# Minibinder interface with an Actinomycetes low-complexity protein

The target was a low-complexity protein from Actinomycetes, possibly a single domain of it.

Target sequence: MHVLAERPPAGDELVLDLSRTDLRGLTPGTGRSEFADADFRESDLSGADLSHANLAGADLDGAVLRTTDLSDASLLAAGLAGAVLSDALLTAANLTSADLESARLGGADLSGTYLNSTVLEKAVLQDANLTGAYLRSADLEDADLSGARLNSAELTLADLTGADLTGADLTGADLTGAILTDARLEGAKLDGVRGLSPSQR

Starting binder: QELRVGGDFILRVINPKEPISVVITARSPEEARKLSEYIRKNGQGIKSISVSGRNIRVVLYDSDGFNFLIFLIQKFKRLQR

All structures and outcomes here came from computational prediction, not from experiments.

## The middle of helix 2 and its neighbors

The first mutant combined N67->W, F71->W and Q74->D in the binder's helix 2. N67 had touched target T96 and made a backbone hydrogen bond to S97, while F71 lay against target S117, V119 and D139. Q74 had hydrogen-bonded to the backbone of target A77 and S97 and touched D99. The mutant ranked far lower than the parent sequence and had no reliable placement. Bulky tryptophans or a new acid beside target D99 could each have been responsible.

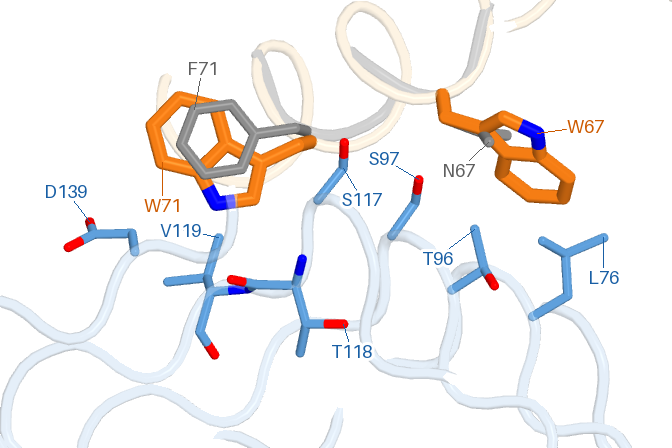
N67->W and F71->W overlaid on the parent pose near target T96, S97, S117 and V119, with old side chains gray, new ones orange and target residues blue. Here and below, any dashes link polar atoms that lie close in one sampled model; the discussion ignores those that don't recur across predictions.

D64->E and F71->L altered a helix 2 aspartate that grazed target R136 and the ring resting on target S117, V119 and D139. The calculation strongly disfavored the pair, leaving the pose uncertain. Both replacements kept their chemical class, so shape may have mattered.

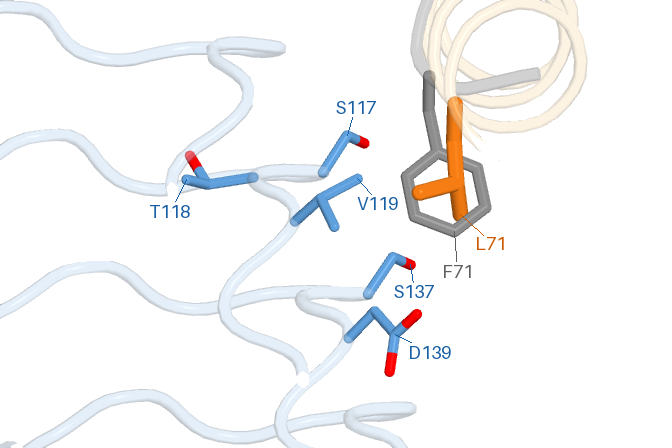
F71->L beside target S117, V119 and D139.

Next, F71->Y was paired with L3->M in strand 1, where the leucine had nestled against target A56, G57, L76 and A77. These were predicted to impair binding severely. M3 retained only target L76, and Y71 kept V119 and D139 but lost S117. Poorer packing at either site could explain the drop.

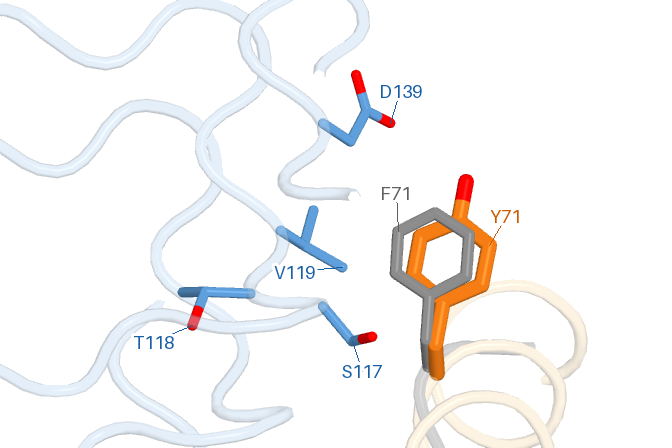
F71->Y beside target S117, V119 and D139.

## The helix end and strand 1

R78->D reversed the charge of a helix 2 residue that had formed salt bridges with target D99 and E101. It was expected to hurt greatly, and no dependable pose emerged. Aspartate probably traded attraction to this acidic patch for repulsion.

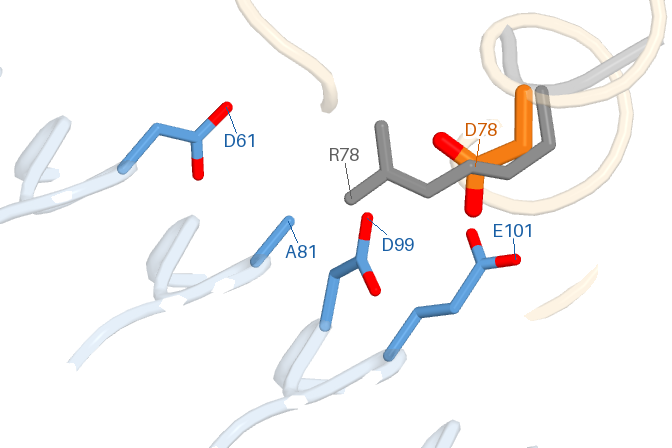
R78->D overlaid on the parent pose near target D99 and E101.

In strand 1, R4->D replaced an arginine that lay against target D37 and made a backbone hydrogen bond to it. This mutant ranked much lower, with its position unresolved. A backbone bond needs no particular side chain, so placing an acid next to target D37 was the likelier problem.

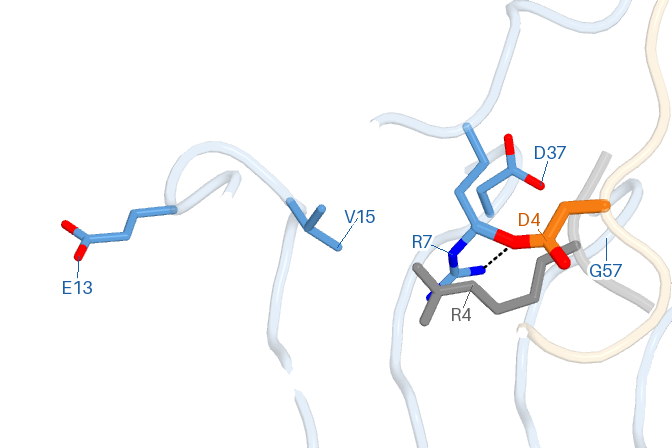
R4->D near target E13, V15 and D37.

E2->R, L3->A and R4->H rewrote the same strand. E2 had brushed target D37, R4 had bonded to it, and L3 had covered the patch around target A56 and L76. Predicted binding diminished sharply, and the model found no clear docking. Alanine offers less nonpolar surface and histidine is mostly uncharged, but their effects could not be separated from that of E2->R.

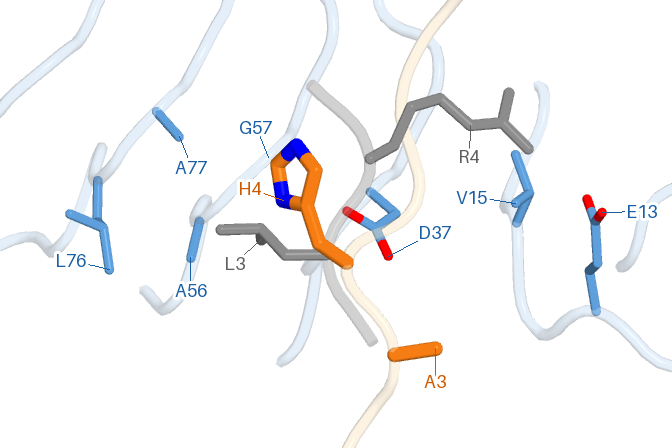
R4->H and L3->A overlaid on the parent pose near target D37, A56, L76 and A77.

## Polar and nonpolar contacts along the binding face

N67->S shortened the helix 2 residue that touched target T96 and bonded to S97. The ranking was essentially unchanged, and the parent sequence was retained. S67 gave up target T96 but kept the backbone hydrogen bond to S97, suggesting that the T96 contact contributed little.

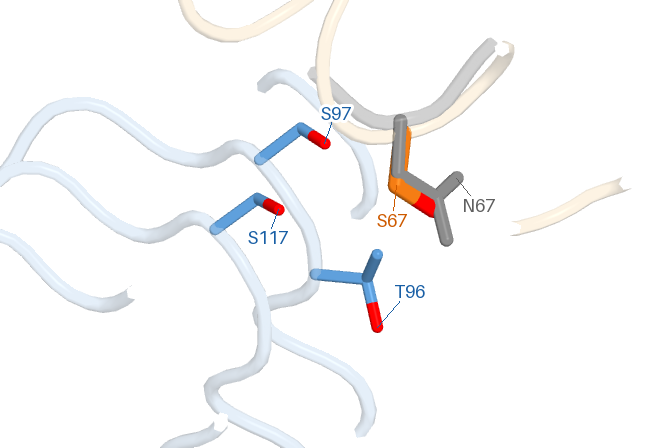
N67->S beside target T96 and S97.

Binder K75 had rested on target V119 and formed salt bridges with E121 and D139 before the replacement K75->E. The calculation heavily disfavored this mutant and could not place it with confidence. Glutamate was probably repelled by the acids that lysine had attracted.

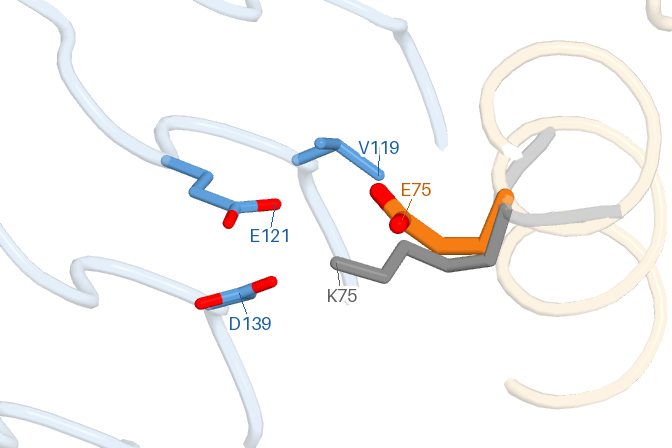
K75->E overlaid on the parent pose near target V119, E121 and D139.

L3->D and F71->G removed the binder's nonpolar contacts with the target's A56 and L76 patch and its S117 and V119 patch. They were predicted to impair binding badly, leaving no trustworthy pose. Aspartate is costly to bury, while glycine fills no space and weakens helices, so either could have sufficed.

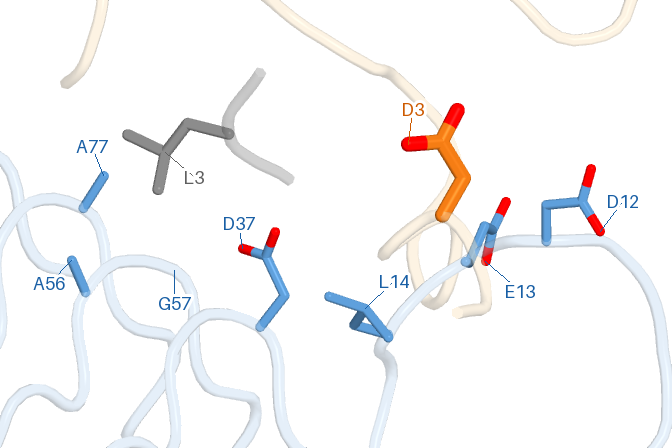
L3->D overlaid on the parent pose near target D37, A56, G57 and A77.

Another mutant carried R4->K, F68->S and I70->F. R4 had engaged target D37. In helix 2, F68 had skimmed target S117 and I70 had sat against A77 and S97. The combination ranked far lower and lacked a settled pose. Lysine preserved the charge, so losing arginine's shape, removing the ring at 68 or crowding position 70 were all plausible causes.

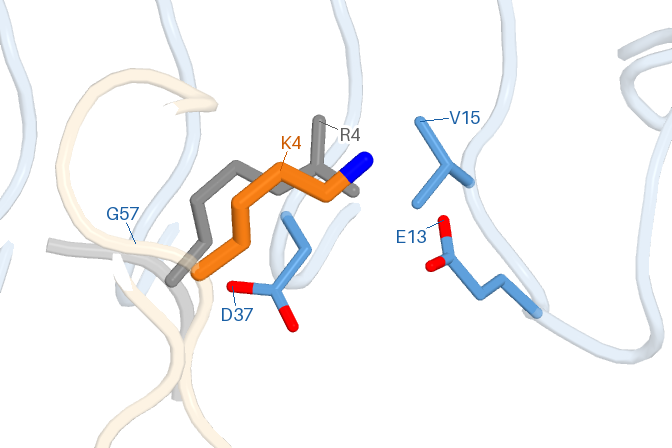
R4->K overlaid on the parent pose near target E13, V15 and D37.

N67->R changed the binder's contact with target T96 and S97, and R81->A changed its terminal residue, which had no stable partner. Together they were expected to hurt considerably, and the docking became unclear. Since serine had been tolerated at 67, arginine may have been too large or too near target R136, although R81->A was not tested separately.

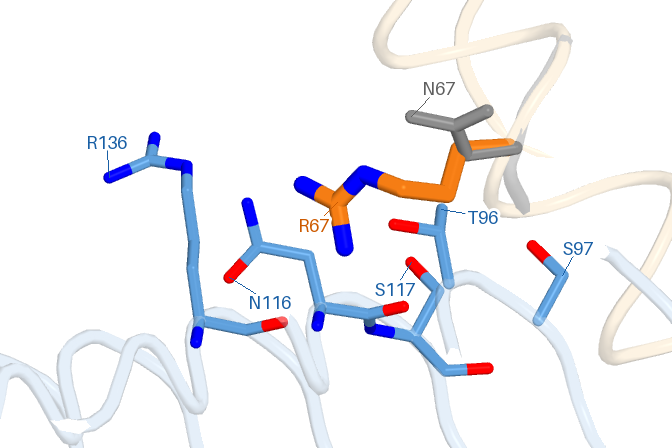
N67->R overlaid on the parent pose near target T96, S97 and R136.

F68->M, Q74->M and K75->A affected the binder's faint contact with target S117, its hydrogen bonds to the A77 and S97 backbone, and its salt bridges with E121 and D139. A steep decline in binding was predicted, with no firm pose. Methionine and alanine cannot reproduce those polar interactions, which probably contributed.

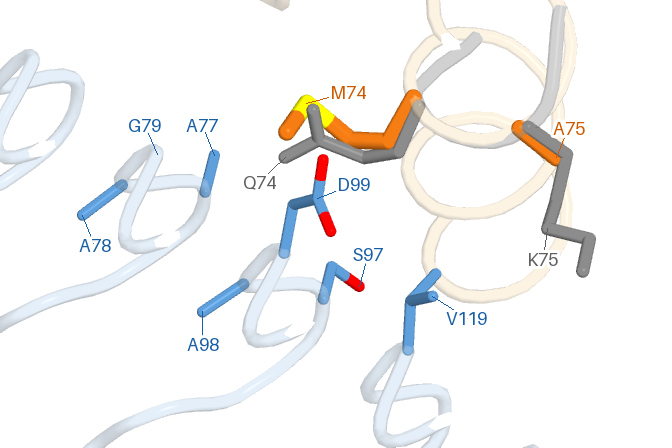
Q74->M and K75->A overlaid on the parent pose near target A77, S97, D99 and V119.

## Around target S117, V119 and D99

F71->M alone replaced the ring lying on target S117, V119 and D139. It was predicted to improve binding, and this mutant became the parent sequence. M71 kept target S117 and V119 but left D139, and binder K75 lost its salt bridge to target E121. The contacts did not explain the gain, though a flexible, unbranched chain may have fitted better than a rigid ring.

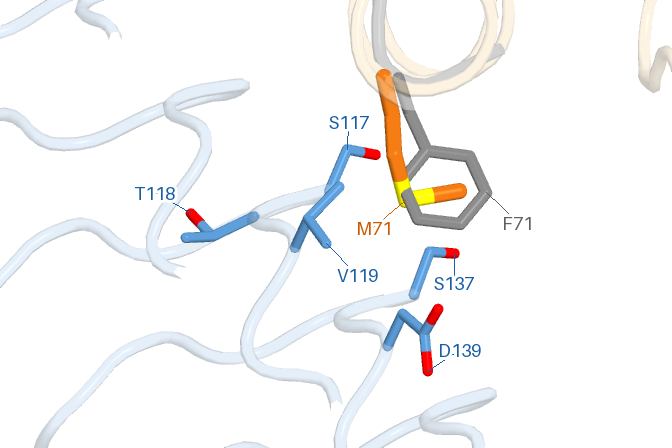
F71->M beside target S117, V119 and D139.

On that background came Q1->F, Q74->R and R78->I. Q1 had no lasting target contact, Q74 bonded to the backbone of target A77 and S97, and R78 paired with target D99 and touched E101. The mutant ranked far below the parent sequence, without a credible pose. Isoleucine could not form a salt bridge, and arginine may have been too long for the backbone site.

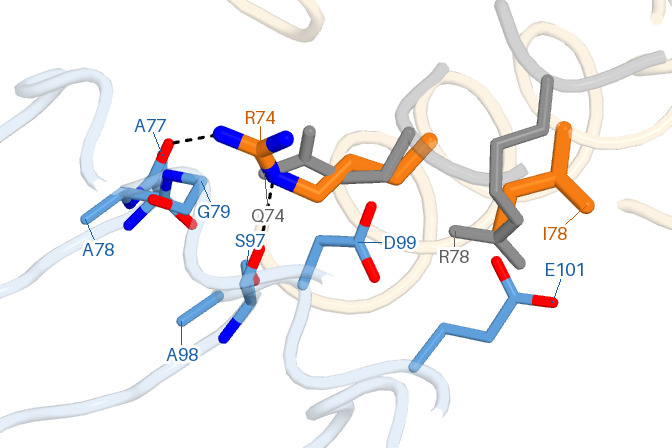
Q74->R and R78->I near target A77, S97, D99 and E101.

N42->R, M71->F and Q74->N changed a helix 1 residue with no steady target partner, the methionine on target S117 and V119, and the glutamine bonded to target A77 and S97. The calculation strongly disfavored them and gave no secure placement. Restoring phenylalanine presumably undid the earlier gain, but it had supported a pose before. The shorter reach of N74, or N42->R, therefore probably added to the loss.

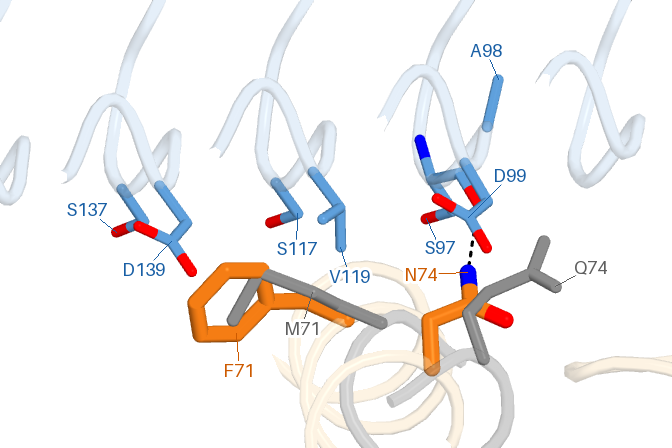
M71->F and Q74->N near target S97, D99, S117 and V119.

## The S137 edge and the binder's fold

Q44->R altered a binder loop residue with no persistent target contact, while F68->Y altered the ring that lightly touched target S117 and S137. The pair was predicted to boost binding and was carried into the parent sequence. R44 hydrogen-bonded to target S137, and Y68 settled against the same serine. A longer donor and a more polar ring may have suited this edge, though neither was tested alone.

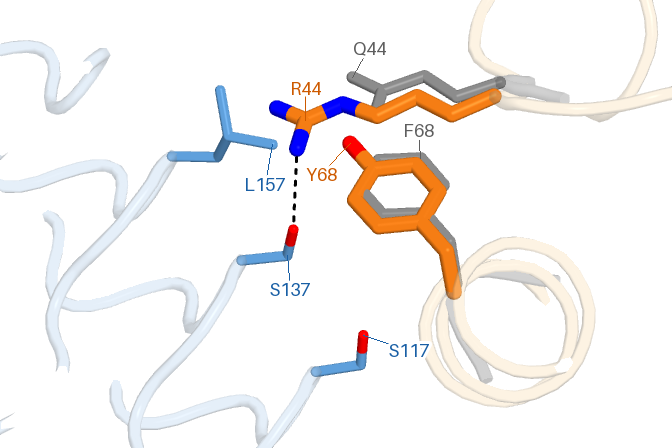
F68->Y and Q44->R near target S117, S137 and L157.

V51->A in strand 4, V58->A in strand 5 and L69->T in helix 2 shrank binder residues that had no regular contact with the target. This mutant ranked higher, and all three replacements were kept. The new residues also stayed clear of the target, so any explanation was indirect, perhaps a shift in how the helix sat against the binder's own strands.

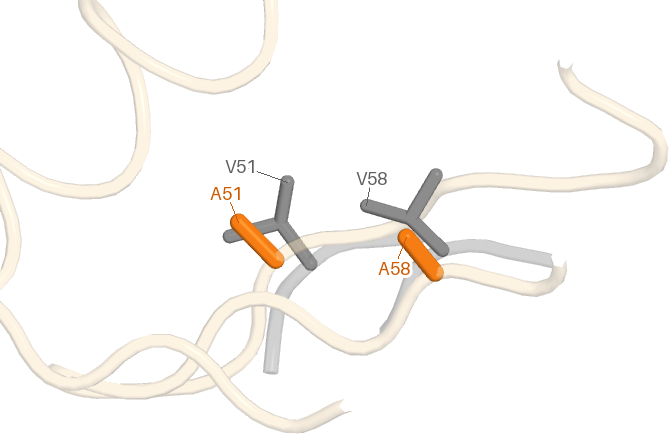
V51->A and V58->A, with no target residue near enough to be drawn.

## The whole interface

The best design carried Q44->R, V51->A, V58->A, F68->Y, L69->T and F71->M. It ranked far higher than the starting binder, with a confidently predicted interface.

Final binder: QELRVGGDFILRVINPKEPISVVITARSPEEARKLSEYIRKNGRGIKSISASGRNIRAVLYDSDGFNYTIMLIQKFKRLQR

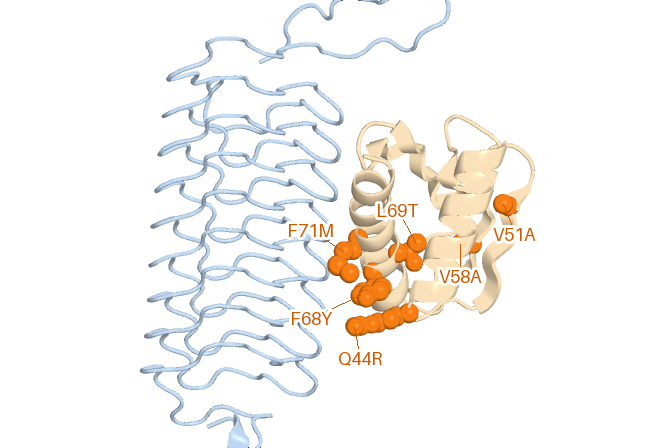
The final complex, with the target pale blue, the binder pale orange and side chains that differ from the start as orange spheres.

The predictions favored positive binder side chains facing the target's acids. In the final model, R4 met target D37, K75 paired with D139, and R78 paired with D99 and E121 while touching E101. An acid at any of these binder positions was strongly disfavored even on its own. Binder D64 supplied the opposite pairing, with target R136.

Nonpolar packing came from binder L3 on target A56, L76 and A77, I70 on target S97, and M71 on target S117 and V119. Methionine was preferred to phenylalanine at 71. Tryptophan, tyrosine, leucine and glycine there appeared only in poorly ranked combinations, as did every replacement of L3 or I70.

Among the binder's polar contacts, the calculations supported keeping Q74 for the target backbone at A77 and S97, although it was never changed alone. They also supported a small polar residue at 67, and R44 together with Y68 beside target S137. Bulky residues at 67 and nonpolar ones at 74, 75 or 78 occurred only in disfavored combinations, so the predictions leaned toward avoiding them.